# Nanobody design against a Xanthomonadales SH3 domain-containing protein

The site on this SH3 domain-containing protein from Xanthomonadales posed a mixed chemical problem. Aromatic side chains offered greasy surfaces to cover, while an acidic loop beside them carried charges that are costly to bury without partners.

Target sequence, possibly one domain of the protein: MLRAITGTVTRDVDAEDALPLTLQAGDQVRVGQAHPDWPDYFWCDDGGLCAGWVPRSVLQITGMLGIAKVEYCSNHLSARAGDPVRIMWKGDGFPSIWCENRDGDRGWIPYDALDIPPDQGVETQ

Starting nanobody (VHH): QVQLQESGGGLVQAGGSLRLSCAASGSIVSDNIMTWYRQAPGKQREWVATMYPDGNKYYASSVEGRFTLSRDNAKNTVYLQMNSLKPEDTAVYYCNLKNPAGHYWGQGTQVTVSS

Predicted structure:
Amino acid sequence: MLRAITGTVTRDVDAEDALPLTLQAGDQVRVGQAHPDWPDYFWCDDGGLCAGWVPRSVLQITGMLGIAKVEYCSNHLSARAGDPVRIMWKGDGFPSIWCENRDGDRGWIPYDALDIPPDQGVETQ
Amino acid sequence: QVQLQESGGGLVQAGGSLRLSCAASGSIVSDNIMTWYRQAPGKQREWVATMYPDGNKYYASSVEGRFTLSRDNAKNTVYLQMNSLKPEDTAVYYCNLKNPAGHYWGQGTQVTVSS
């Protein structure tokens, strides 16, 4: 079981990803341009219908080819203000945090839509 | 912050045309995934059409051949040209922008197609 850090959703988030990009380690993607506002994210597609923004840290990039170094899914998670979510992963400088809701669904939630206590509520700021 | 404003909805007779607009601020439409959804009363929200940053466009089978996406980068606006409208196209149409941080939605614009 992953370390159970619980955050609280602070505003309603409505996310609907029709064709999220899901990668396993070793998967290939075609790599396009970096996003101008998030230059560590590259436009990628799987050669089919699925496409999305992928962080540079997920990829080994050679020219217009990327190989996923780790699992990655571009899915964003819908949530309502007040919902508890498990923080599954977060990284410095990332605009969103990989979370799991009570139903076991996983996805990114915008950093500015989460309140994450520093350590089980021991420290308040 | 990213804000989207839809416009161009209204009442039109079957066979008519409307052009919906989605004007964005706080983010550039050509840098992001731009999608139209629609929701009729009592029904689930339905995907209509998507434009990717690379310019590729995809349409739901129910609208392909009748609806056309375009964008005007100078106005930072995406358009949905809707031709040969049918009563079953009646819905609130929503614009969505997706970037690495998340999804952003407009308030929706009502399209009503009368027989």

All structures were computed, and every effect on binding was a call on a predicted interface, with nothing measured. Numbering is sequential along each chain, without an antibody scheme. Each design was compared with the parent, the best design up to that point, and every swap was in the binder.

Design 1. D31W+P100L changed CDR1 and CDR3. D31 had rested on target P36, and P100 had sat among target H35, W38, Y41 and W53. The modelled interface deteriorated sharply, and no reliable binding arrangement emerged. Both new side chains were larger, so crowding was plausible, but the pair did not reveal which mattered.

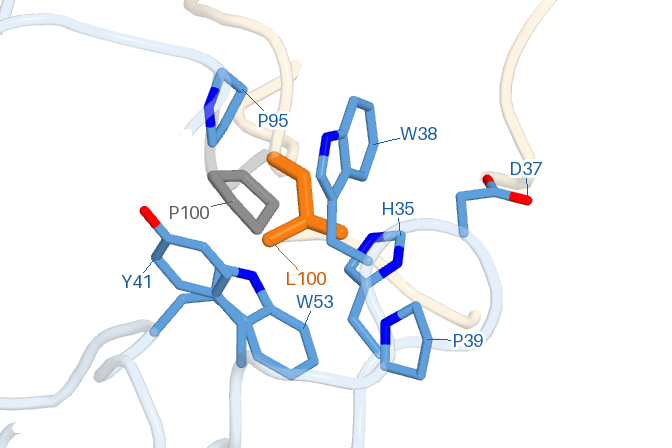
P100L beside target H35, W38, Y41 and W53, with the old side chain gray, the new one orange and target residues blue. These views use one predicted model apiece and draw its polar contacts as dashes; only those that persist from model to model count as bonds in the text.

Design 2. Y52D+P53L altered neighbours in CDR2. Both had leaned on target W43, and Y52 also on A51. A large deterioration followed, with the binder's placement left uncertain. Putting a carboxylate against a tryptophan and loosening a proline-constrained loop could each have contributed.

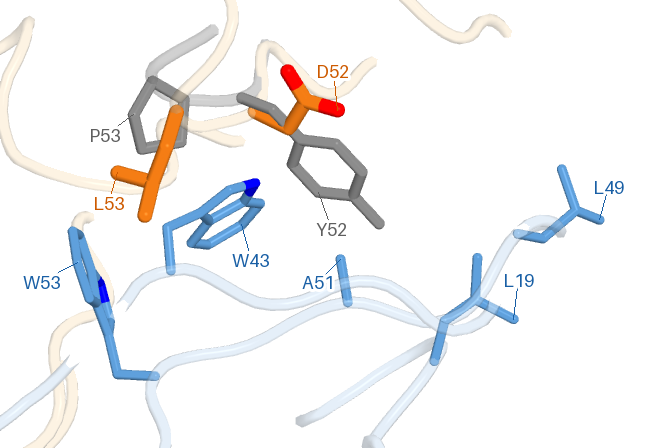
Y52D+P53L near target W43, L49 and A51.

Design 3. N32D+Y52F replaced a CDR1 amide that hydrogen-bonded to target H35 and removed the hydroxyl from the ring lying on target W43 and A51. The modelled interface became far worse and could not be placed with confidence. Aspartate lacks asparagine's side-chain hydrogen-bond donor and adds a charge, a possible cause that this pair alone could not establish.

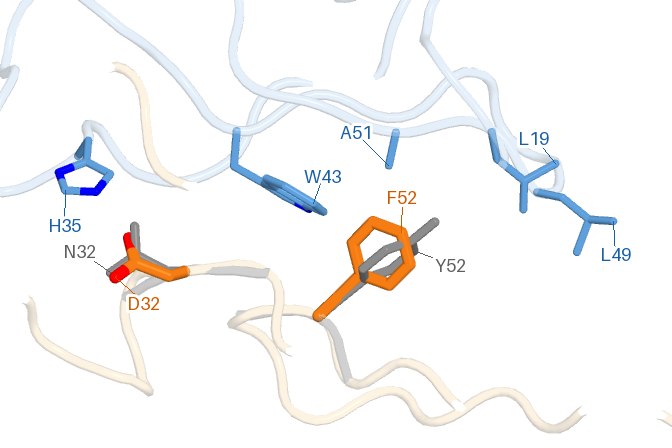
N32D+Y52F with target H35, W43 and A51.

Design 4. D31E+N99D lengthened the acid touching target P36 and added another in CDR3, where N99 had only grazed target H35, W38, W53 and H76. The modelled interface deteriorated severely, leaving no dependable complex to inspect. Extra charge near the aromatic rings may have been costly, though the longer residue at 31 could also have been responsible.

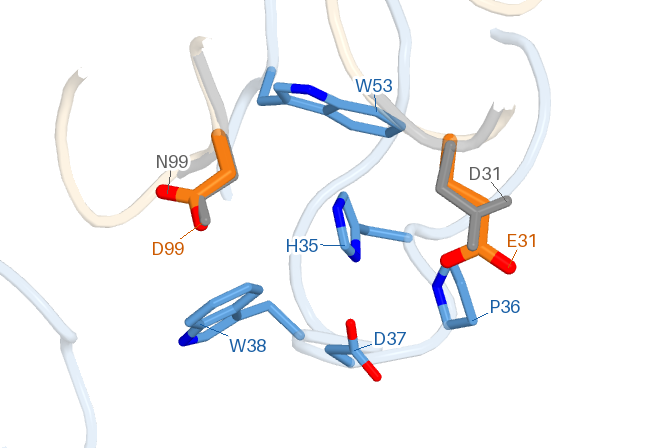
D31E+N99D near target H35, P36, W38 and W53.

Design 5. Y52F was tried alone, at the ring that covered target W43 and A51. The modelled interface was essentially unchanged in quality, and the parent was kept. F52 held both contacts. Elsewhere, binder I33 and K98 reached target W53 and binder D54 reached W43, while K98 lost its salt bridge to target D17. The hydroxyl appeared dispensable, which cast suspicion on N32D, or its combination with Y52F, in design 3.

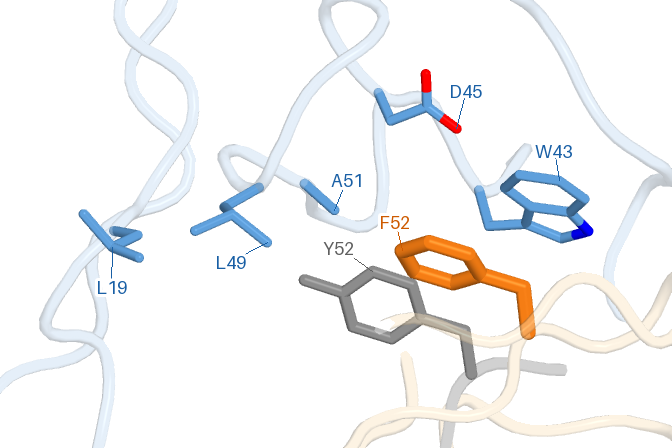
Y52F beside target W43 and A51.

Design 6. P100V put a branched side chain where proline had nestled against target H35, W38, Y41 and W53. This single swap made the modelled interface much worse, and no convincing pose remained. Valine is hydrophobic and similar in size, so the site probably depended on proline's ring shape or its restraint of the backbone.

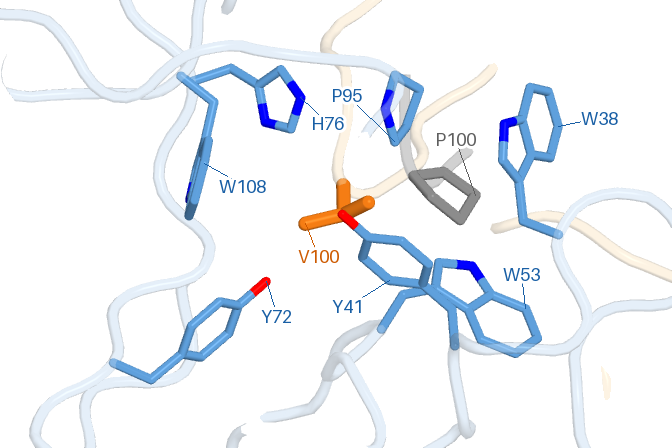
P100V among target W38, Y41 and W53.

Design 7. Y58N+H103Q replaced two rings with amides. Y58 in CDR2 had touched target L49, while H103 in CDR3 had lain against target A15, E16 and H76 and hydrogen-bonded to D17. The modelled interface improved, and this design became the parent. N58 had no persistent contact, and Q103 bonded to the backbone of target D14. Binder Y52 shifted from target A51 to A18, binder D54 met W43, and binder Y37 lost its bond to the E16 backbone. These mixed changes did not clearly explain the gain or assign it to either swap.

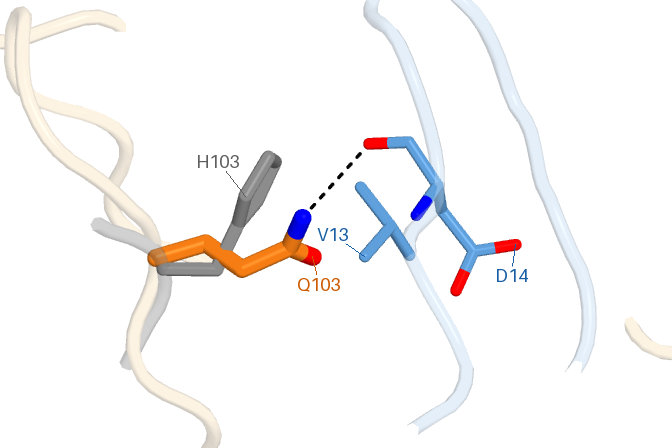
H103Q near target V13 and D14.

Design 8. P100L was made alone on the new parent, where proline still faced target H35, W38, Y41 and W53. The result was a steep deterioration, with no trustworthy pose. Like valine, leucine apparently could not reproduce the ring's fit, and this swap might have sufficed to cause the loss in design 1.

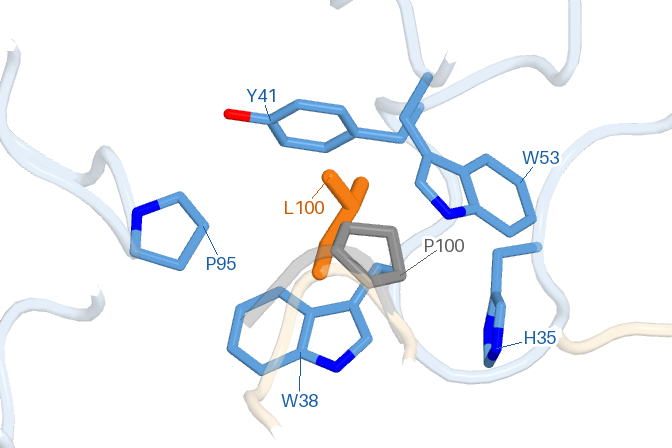
P100L against target H35, W38, Y41 and W53.

Design 9. N32G+D54N removed the side chain bonded to target H35 and neutralized a CDR2 acid. That acid had touched and hydrogen-bonded to target W43 while lying near the like charge of target D45. The modelled interface deteriorated greatly and its geometry became uncertain. Any relief of repulsion was evidently insufficient. As in design 3, losing N32 was a suspect, but again it had not changed alone.

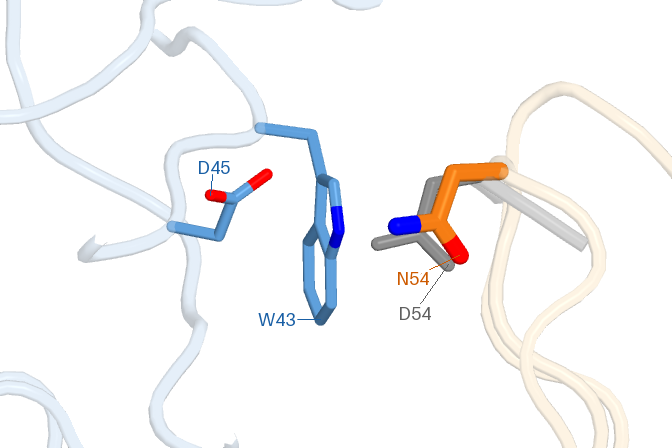
D54N beside target W43 and D45.

Design 10. I33S+Q103R shrank a CDR1 residue that had contacted target E16 and W43, and put a positive charge where Q103 had bonded to the target D14 backbone. The modelled interface fared far worse. S33 still touched W43, and R103 lay along target A15, E16 and D17, bonding to the E16 backbone and forming a salt bridge with D17. However, binder D54 lost W43 and binder Y52 lost A18. Reduced hydrophobic cover may have outweighed the charge pairing, although neither swap was isolated.

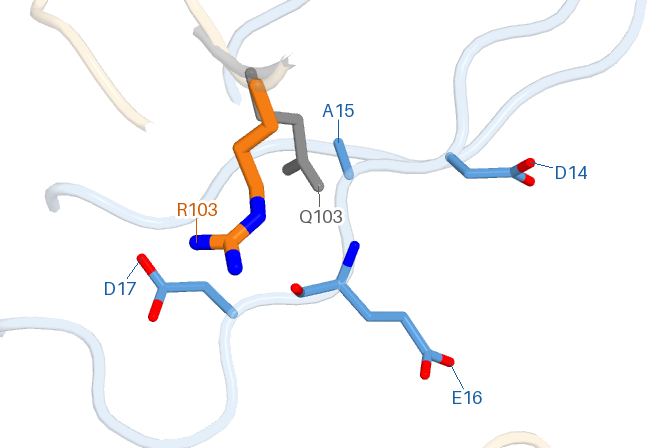
Q103R along target D14, A15, E16 and D17.

Design 11. S27Y+P100L enlarged a CDR1 serine that had scarcely reached target D37 and replaced the proline among target H35, W38, Y41 and W53. A large deterioration resulted, without a credible pose. P100L had done the same by itself, so little could be learned about S27Y.

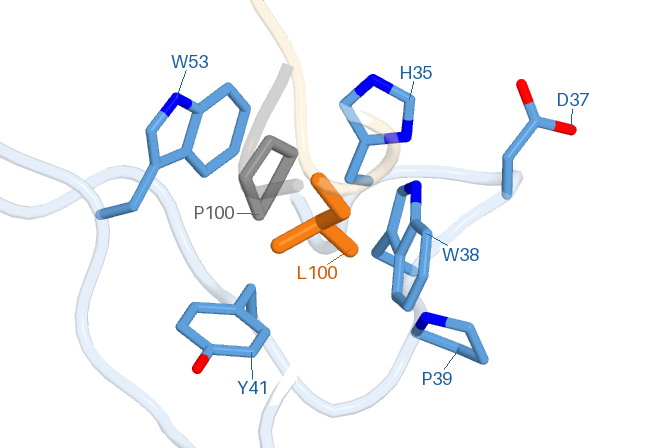
P100L near target H35, D37, W38, Y41 and W53.

Design 12. N58K placed a long, basic side chain at a CDR2 position that had lacked a lasting target contact. The modelled interface improved, and the swap was carried forward. K58 lay against target L49 and hydrogen-bonded to the G48 backbone, despite the nearby positive charge of target R30. Binder I33 gained target G52 and W53, and binder Y37 regained the E16 backbone, while binder D54 lost its bond to W43 but moved away from D45. Lysine probably helped by supplying both a hydrocarbon stem for the leucine and a donor with enough reach for the backbone.

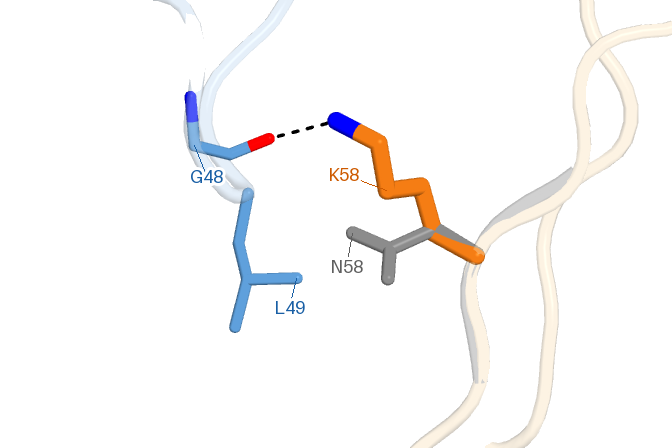
N58K beside target G48 and L49.

Design 13. I33P replaced the CDR1 isoleucine then resting on target G52 and W53. The modelled interface deteriorated. P33 touched target W43 and W53, but three other contacts disappeared: binder W47 with target L19, binder Y52 with A51, and binder P53 with W43. Proline's shorter reach and constrained backbone may have disturbed the seating of these neighbours.

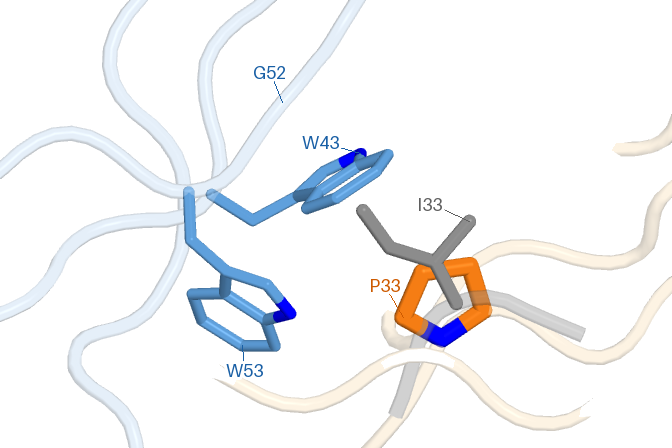
I33P with target W43, G52 and W53.

Design 14. D31N+P100S neutralized the acid on target P36 and put a small polar residue in place of the proline facing target H35, W38, Y41 and W53. The modelled interface worsened drastically, and no firm placement was found. Serine offered neither a ring nor much hydrophobic surface, consistent with the earlier losses at 100, though a contribution from D31N could not be excluded.

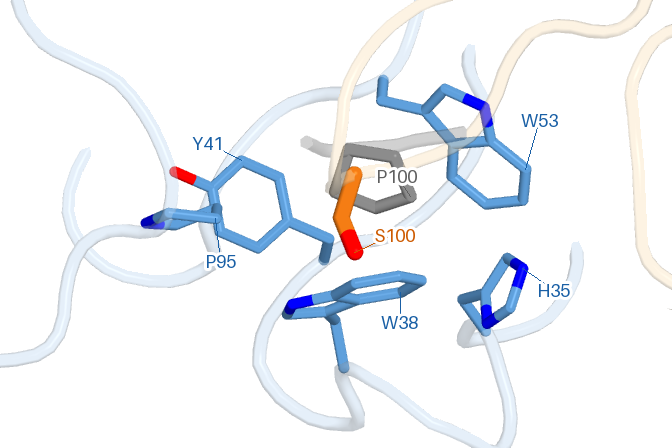
P100S among target H35, W38, Y41 and W53.

Design 15. N56F introduced an aromatic ring in CDR2, where asparagine had just brushed target R30. A large deterioration of the modelled interface followed. F56 did settle against R30, with no other contacts gained or lost, so the contacts did not explain the result. The loop may have needed a backbone shape that asparagine adopts more readily.

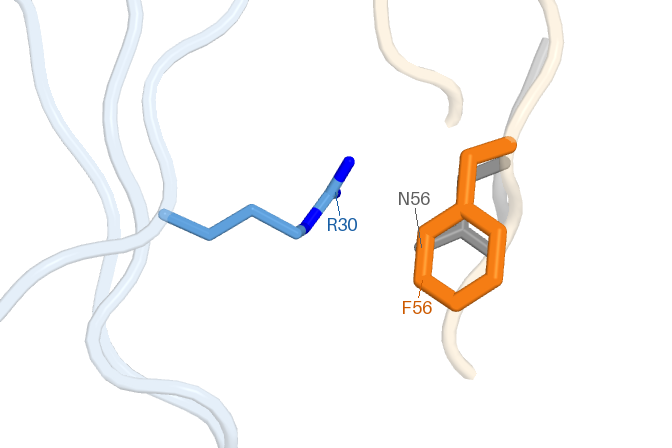
N56F next to target R30.

Design 16. P100L was tried on the parent carrying K58, again at the proline enclosed by target H35, W38, Y41 and W53. The modelled interface deteriorated heavily, with no well-defined pose. The gain at 58 had apparently not eased the dependence on proline.

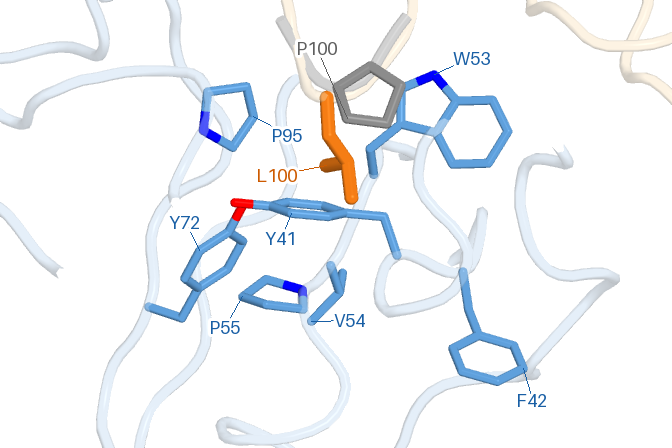
P100L near target Y41, W53 and P95.

Design 17. N99D+Q103E turned two CDR3 amides into acids. N99 had touched target W38, and in this parent Q103 had lain on target A15 and E16, bonding to the E16 backbone and to D17. The modelled interface got worse. D99 kept W38. E103 kept A15 and the backbone bond and gained a hydrogen bond to target H76, but now faced D17 with a like charge. Repulsion from the acidic loop was a plausible cause, though N99D might have shared responsibility.

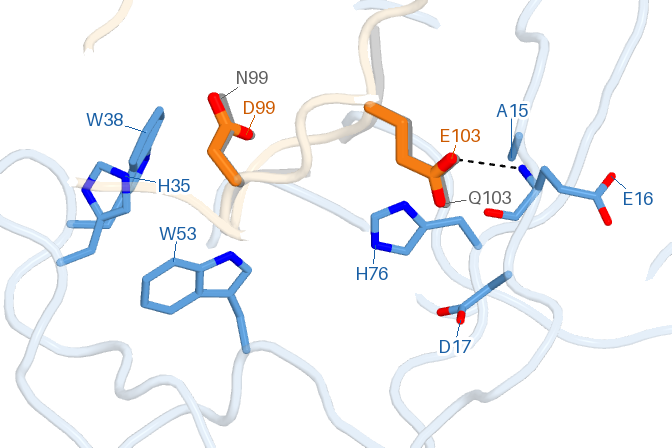
N99D+Q103E with target A15, E16, D17, W38 and H76.

Design 18. A101E+Q103I changed the CDR3 alanine touching target W38 and P95, together with the glutamine bonded to target D17 and the E16 backbone. The modelled interface improved, and both swaps were kept. E101 retained its contacts, reached target P110 and bonded through its own backbone to target S96, although it lay near the negative D112. I103 covered target A15, D17 and H76. Binder Y37 moved from target E16 to A18, and binder K98 gained a bond to the A51 backbone. Broader packing may have outweighed the lost polar contacts, but the credit could not be divided.

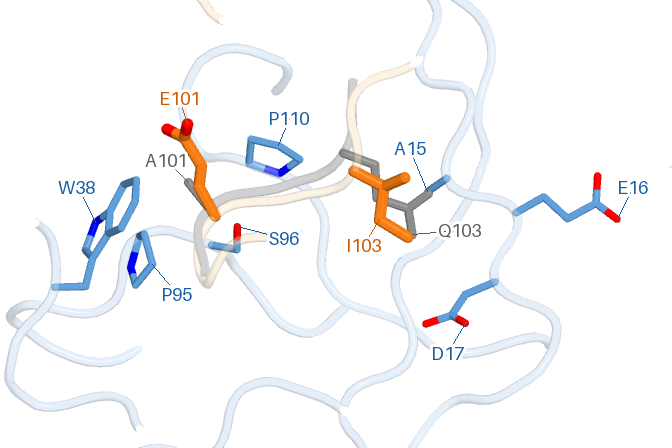
A101E+Q103I with target A15, D17, W38, P95, S96 and P110.

Design 18 was the best overall. It differed from the start by Y58K+A101E+H103I, and its modelled interface was far better and confidently placed.

Final sequence: QVQLQESGGGLVQAGGSLRLSCAASGSIVSDNIMTWYRQAPGKQREWVATMYPDGNKKYASSVEGRFTLSRDNAKNTVYLQMNSLKPEDTAVYYCNLKNPEGIYWGQGTQVTVSS

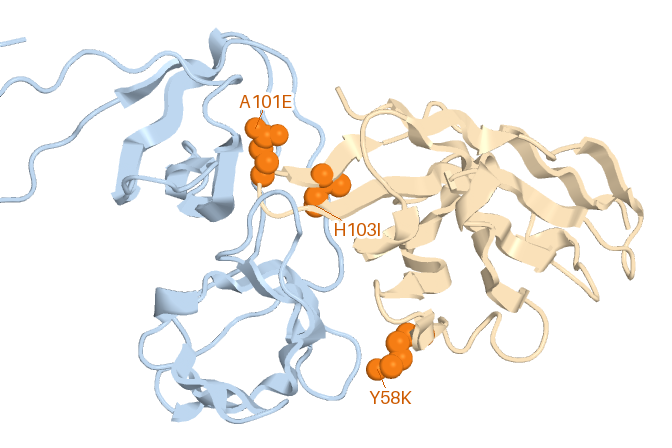
The final complex, with the target pale blue, the binder pale orange and side chains that differ from the start as orange spheres.

The predictions favored a binder that covered the target's aromatic surfaces closely. The clearest requirement was P100 against target H35, W38, Y41 and W53. Around target W43, they favored hydrophobic I33 and an aromatic ring at 52, either tyrosine or phenylalanine, with P53 alongside. Binder N32 bonded to target H35 and seemed worth preserving, though it was never changed alone.

Along the acidic loop, the final model paired binder R45 with target D14 and E16 and binder K98 with D17, while framework Y37 and W105 bonded to the target backbone. These positions were untested. At the edges, the predictions favored lysine over asparagine at 58, reaching target G48 and L49, and glutamate at 101 together with uncharged isoleucine at 103.

The swaps to avoid, by these predictions, were any of the tested replacements of P100, proline at 33 and phenylalanine at 56. Small polar residues at 33 or 52, an acid at 99 and either charge at 103 appeared only in unfavorable pairs, so the evidence against them was weaker.